# Designing a minibinder for an EthD domain

The target is an EthD domain-containing protein from Agaricomycetes.

Target sequence: MAIRVTLLLKRKPGMTRAQFNEYWGTHHARIFTGLKAVRANLVRYNQFHILPEESNCLANVGWRAAPYDGAADFFVEKLEDLLSLFGGEEYQKAAVPDEVQFLDRGSVEVLVGRDQVKYSKETP

Starting binder: RRLSSFEFTHSSFGFALRLAQQPGFDARLRRRFMRAFRELAQEYVEEGEITEELLPLLERQLERIFEEVAAERRRER

A model of the two together, with the target as the first chain:
């Protein structure tokens, strides 16, 4: 149904993981979700905060941990909705300058897909 | 270093917005911008960093930016 666009993120050089998580998860999230264009264009917005200790545990036993600090998930009805958000004045004036404060924008990579829930543990 | 496809698209949106808001902006400048954008974007397409299907969507969004700014200027008279 909804398309998920995931941006794989690395923190700005010089930030600690804790600083990145706090800034992105509170300050940036407040700015971003406060935009009217977000409510107009996104079905859902989710932040995936990568857990360094847990990632290291798996890496120590030979699993290859991907070199990112987080992932931003944008759920849209169609890709054009995301482009309207990113190309809109609200995002460009409010979100882009804030991204410079915490994000290595040159390292961003993208995944585009749909979630297919095959199992979910849920009790009434 | 050349901008990533993410930086290129986001910067193109921002630049188009600022360009369209300039007092001297006109159809000639719009066409020049779109030509330059298409030429640069084609390099990303050829390298596989922007799909052929994404390019017309980016162009449409850039045109919407120009149209929206023009509409705003008409309302501010």

All structures and binding changes here are computed predictions, not laboratory measurements.

## Helix 1 and the patch around target L7 and F86

Problem: What does F6Y+T9I+L54F+R64K do to the starting binder?

Solution: It is predicted to boost binding and becomes the running best. Binder Y6 keeps its ring against target L7 and V108, while its added hydroxyl allows a hydrogen bond to target E99. In binder helix 3, F54 rests on target L83, which leucine only grazes, and K64 hydrogen-bonds to target S84. Binder I9 makes no lasting contact. No single mutation can take the credit.

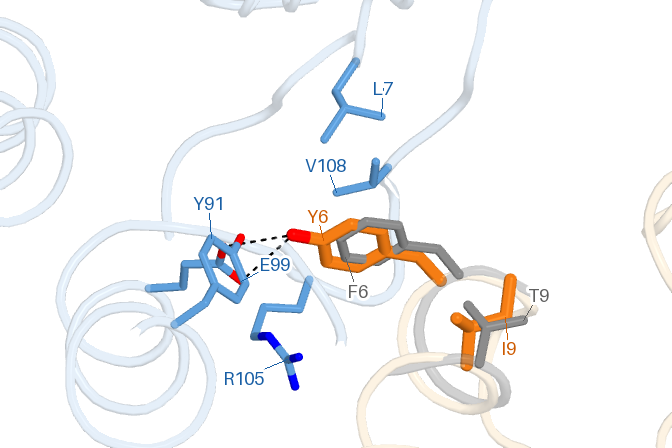
F6Y+T9I with target L7, E99 and V108; old side chains are gray, new ones orange and target residues blue. Here and below, any dashes link polar atoms that lie close in one sampled model; a bond that most other predictions lack is treated as absent in the text.

Problem: How does F13Y+L57M+L58M+R60P fare against the running best?

Solution: A large predicted loss follows, and the model cannot place the binder reliably. Proline removes binder R60's salt bridge to target E80 and may distort helix 3. A hydroxyl may also fit poorly where binder F13 meets target F86, G87 and Q92.

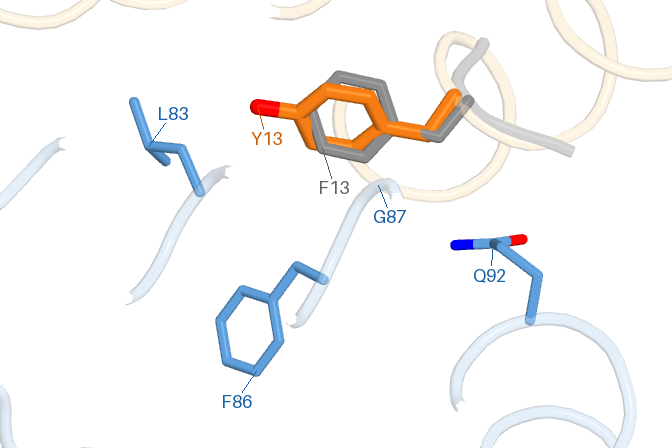
F13Y with target F86, G87 and Q92.

Problem: What follows from Y6W+E7Y+H10W+G14L?

Solution: By the model, this candidate is far less likely to bind, and its position is uncertain. All four mutations enlarge contact residues in binder helix 1. Crowding is plausible, since binder H10 already lies against target F86 and Y91, and binder G14's backbone hydrogen-bonds to target Q92.

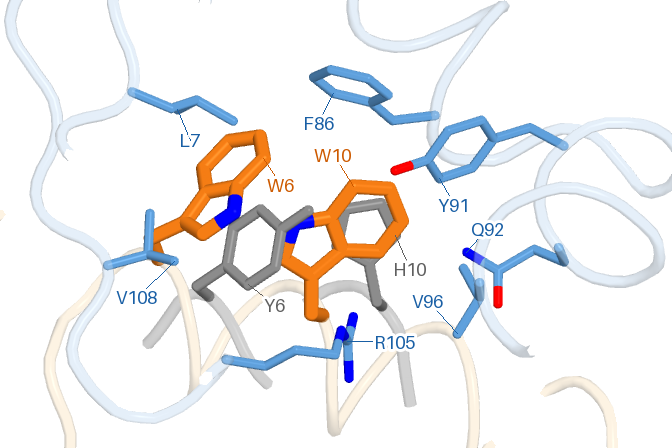
Y6W+H10W with target L7, F86 and Y91.

Problem: What happens with Y6F+F54L+K64R?

Solution: These reversions are predicted to diminish binding. The hydrogen bonds to target E99 and S84 disappear, and contact with target L83 loosens. Because binder I9 remains, the comparison supports Y6, F54 and K64 as a group.

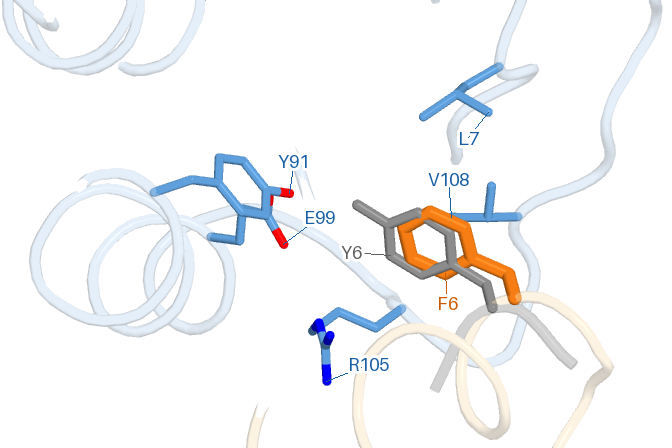
Y6F with target L7, E99 and V108.

## The surface from target F86 to Q92

Problem: How does L17R+Q42L+F54L compare?

Solution: Predicted binding is about unchanged, so the running best stays. Like leucine, binder R17 touches target E89, and it adds a hydrogen bond to target G87's backbone. That may be offset by looser packing on target L83 and lost hydrogen bonds from binder H10 and Q21. Binder L42 has no stable target contact.

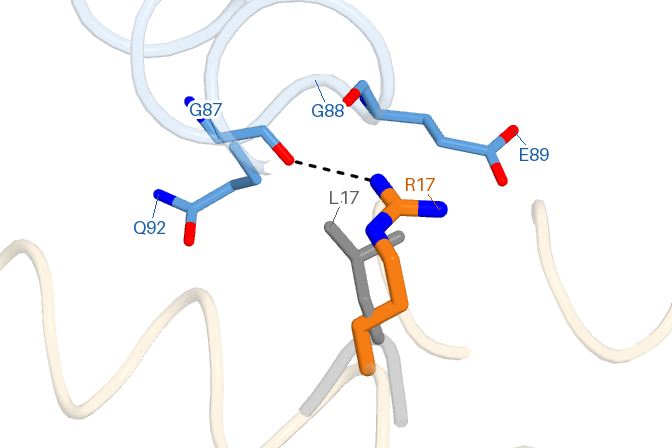
L17R with target G87, E89 and Q92.

Problem: What is the effect of H10L+F13S+F54S+Q61E?

Solution: The predicted loss is large, with no dependable arrangement of the complex. Three binder rings that cover target L83, F86 and Y91 vanish together, probably removing too much packing surface.

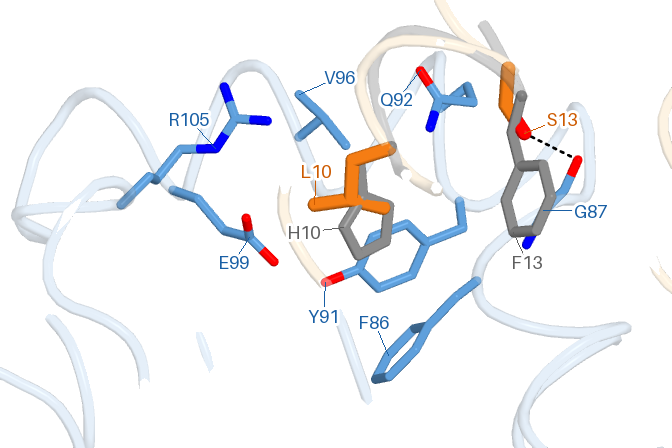
H10L+F13S with target F86, Y91 and Q92.

Problem: What does H10Q+F13L+L57A+Q61E do?

Solution: The model finds it less likely to bind. Binder Q10 preserves the hydrogen bond to target Q92 but loses the packing against target Y91. Binder L13 covers target F86 and G87 but misses Q92, and binder A57 no longer reaches target E80. These substitutes seem to do only part of the original job.

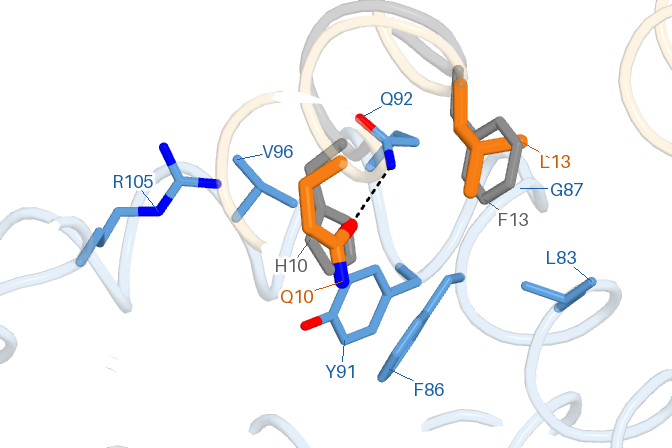
H10Q+F13L with target F86, Y91 and Q92.

Problem: How does L17H+A36R+E76R fare?

Solution: A predicted gain makes this the running best. Binder H17 hydrogen-bonds to target G87's backbone and lies against target E89, although binder Q21 loses its bond to that glutamate. Binder Y6, H10 and Q61 gain packing on target E99, V96 and G87, respectively. Neither new arginine steadily touches the target. Still, binder R17 makes the same contacts as H17 in a candidate with no gain, so those contacts alone do not explain the result.

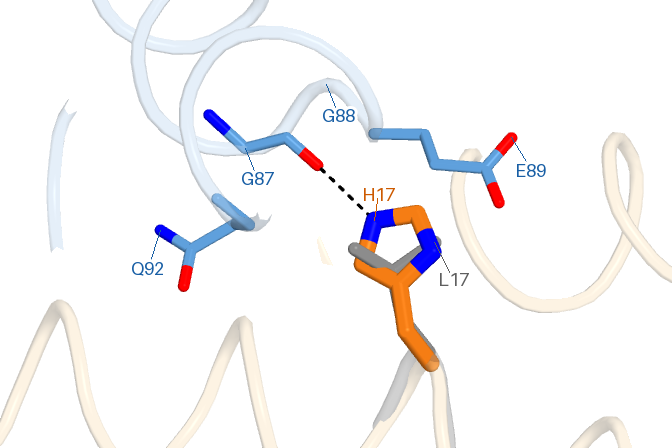
L17H with target G87, E89 and Q92.

Problem: What comes of R1T+H17S+K64M?

Solution: It is predicted to diminish binding sharply, leaving no trustworthy placement. Serine may be too short to replace binder H17 at target G87, and methionine cannot supply binder K64's hydrogen bond to target S84. Binder R1 has no regular contact to lose.

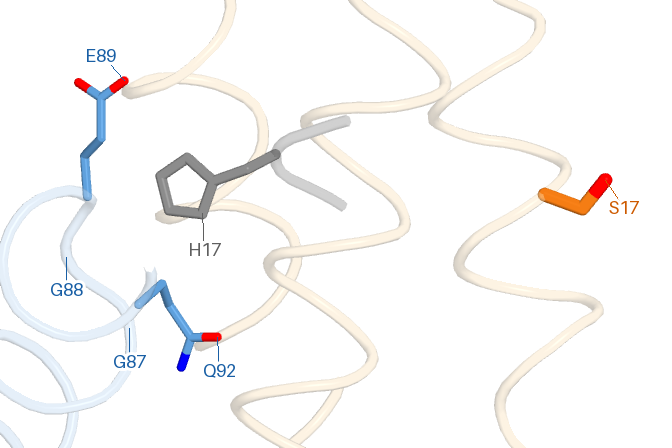
H17S laid onto the earlier design's pose, with target G87 and E89.

## Helices 1 and 3 along target E80 to E99

Problem: What happens with Y6F+F54N+R60A+Q61M?

Solution: Binding becomes far less likely, by the model, and the geometry is unresolved. The mutations remove the binder groups that bond to target E99, E80 and S84's backbone, along with the ring on target L83. Any of these could contribute.

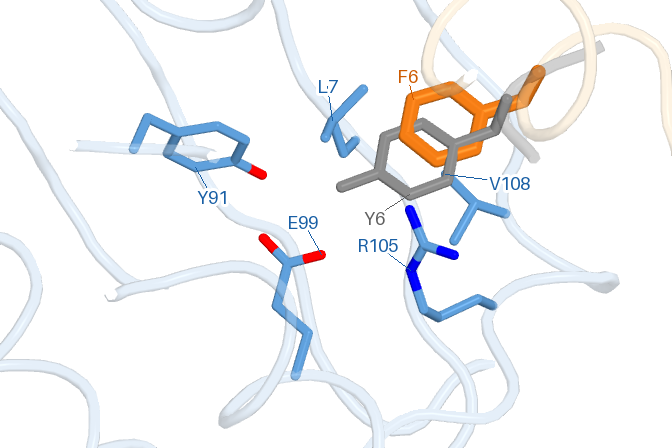
Y6F with target L7, E99 and V108.

Problem: How does F13M+H17Y+Q61S compare?

Solution: This candidate shows a large predicted loss and no settled binding mode. All three original binder residues touch target G87. Glycine has no side chain, so the fit there may depend closely on the shapes that meet its backbone.

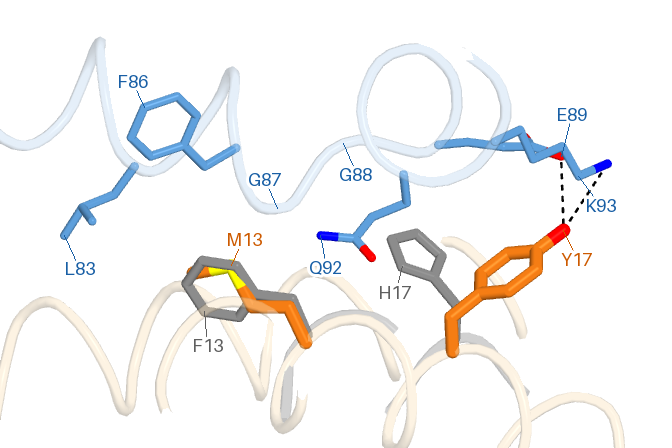
F13M+H17Y with target F86, G87 and E89.

Problem: What does Y6W+G14I+E72Q do?

Solution: It is predicted to diminish binding greatly, despite new contacts. Binder W6 reaches target F86 and V110, binder I14 meets target V96, and binder Q72 replaces a like-charge pairing with a hydrogen bond to target E89. However, binder H10 leaves target F86 and Q92 and bonds to target Y91, E99 and R105. Added bulk may be pushing helix 1 out of place.

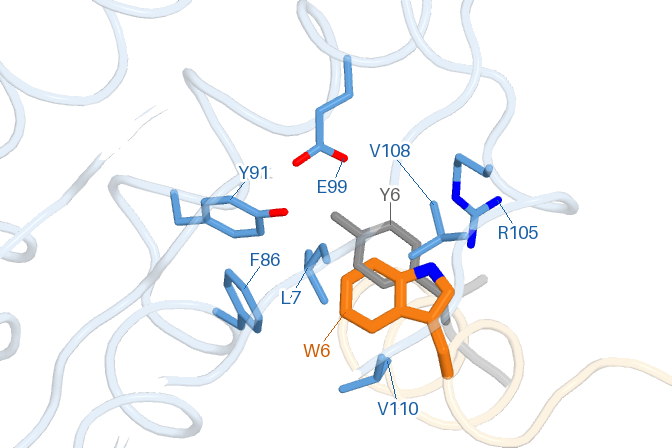
Y6W with target L7, F86, V108 and V110.

Problem: What is the effect of H17K+F54Y+L57K+E72L?

Solution: The model rates it much less likely to bind and offers no reliable structure. Charge alone would suggest otherwise: lysines replace residues beside target E89 and E80, and an acid near E89 goes. Disturbed packing at binder positions 17, 54 and 57 may outweigh that attraction.

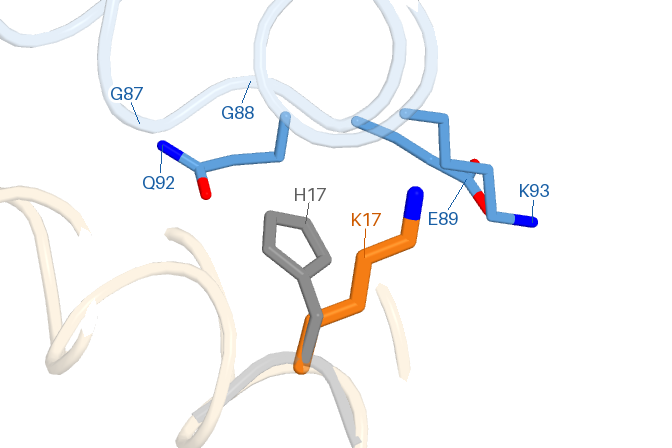
H17K laid onto the earlier design's pose, with target G87 and E89.

Problem: What follows from E7Y+F13S+I65S?

Solution: The result is a steep predicted loss, with the binder's location in doubt. Binder F13 and I65 both cover target G87, which small polar serines probably leave exposed. Tyrosine also removes binder E7's negative charge beside target R105.

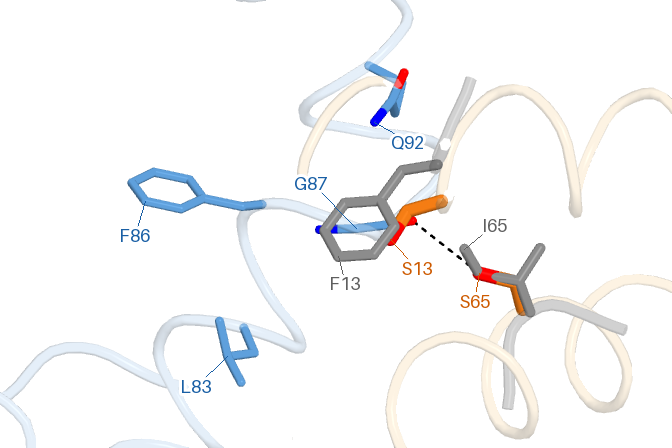
F13S+I65S with target L83, F86 and G87.

## In and around the middle of helix 1

Problem: How does H10Q+F13A+H17Y fare?

Solution: It is far less likely to bind, by the model, which finds no convincing fit. The earlier H10Q candidate retains a defined interface. That casts suspicion on alanine's inability to cover target F86, or tyrosine's bulk near target G87, though neither is isolated.

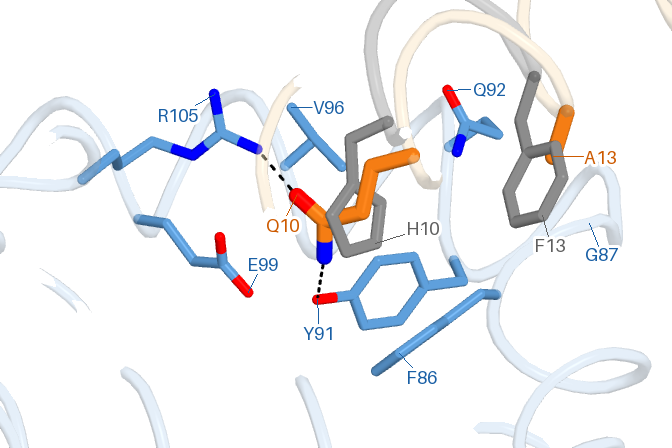
H10Q+F13A with target F86, Y91 and Q92.

Problem: What happens with S11A+L29M+P56A+R77Q?

Solution: It is predicted to boost binding and becomes the running best. None of these positions steadily touches the target before or after, so contacts do not explain the gain. Alanine favors helices more than serine or proline does, and may stabilize binder helices 1 and 3.

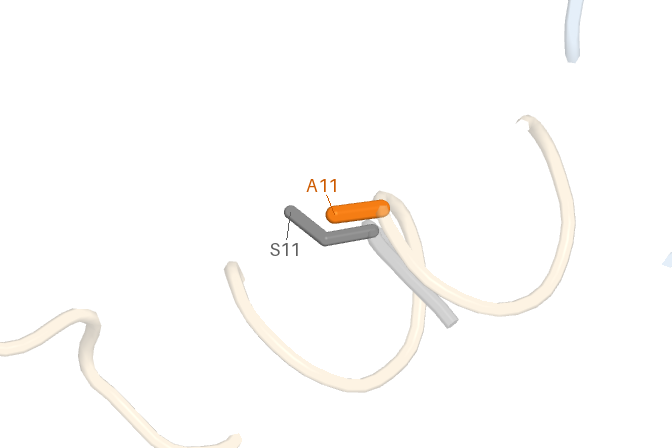
S11A, with no target residue close enough to draw.

Problem: What does S4Q+Y6H+H10N+Q61M do?

Solution: It brings a large predicted loss and no credible complex. The smaller binder H6 and N10 may fail to reach target E99 and to cover target F86, Y91 and V96. Packing by binder S4 on target G106, and by binder Q61 on target L83 and G87, may also suffer.

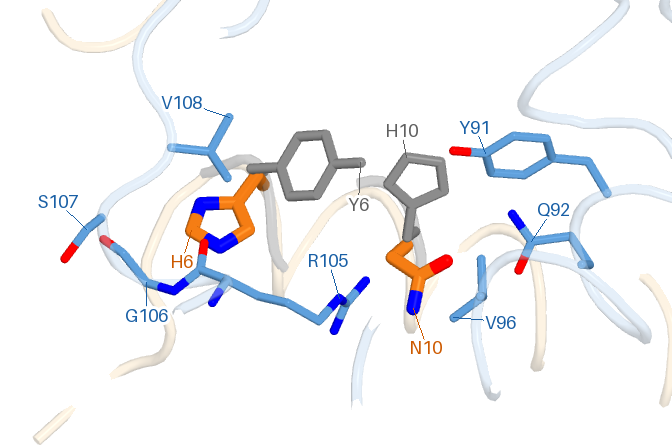
H10N+Y6H laid onto the earlier design's pose, with target Y91, Q92 and V108.

## The whole interface

The overall best carries F6Y+T9I+L54F+R64K, L17H+A36R+E76R and S11A+L29M+P56A+R77Q. By the model, it is far more likely to bind than the starting design.

Final binder: RRLSSYEFIHASFGFAHRLAQQPGFDARMRRRFMRRFRELAQEYVEEGEITEEFLALLERQLEKIFEEVAAERRRRQ

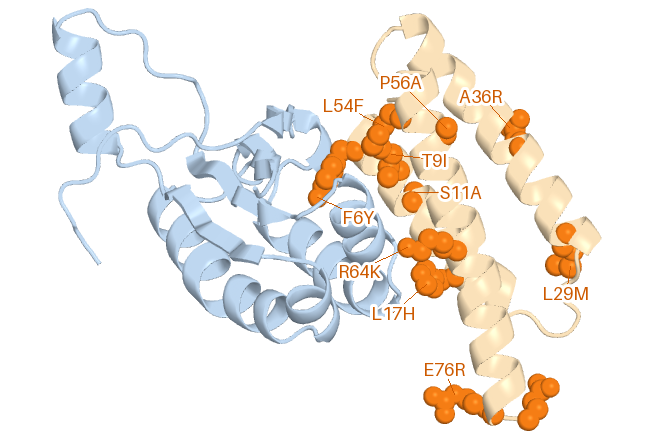
The final complex, with the target pale blue, the binder pale orange and side chains that differ from the start as orange spheres.

Since mutations come in groups, the preferences at each position are inferences. On binder helix 1, the predictions favor a row of rings: tyrosine at 6 for target L7, V108 and E99; histidine at 10 for target F86, Y91 and Q92; phenylalanine at 13 for target F86 and G87; and histidine at 17 for target G87 and E89. Glycine at binder position 14 leaves room for target Q92.

On binder helix 3, they favor hydrophobic F54, L57, L58 and I65 along target E80, L83 and G87, with glutamine at 61 and a lysine at 64 that bonds to target S84. Helix-friendly residues away from the contacts may help. The predictions argue against bulk at binder position 14, tryptophan at 6, small replacements for the rings, proline at 60, and trading packing for charge matching.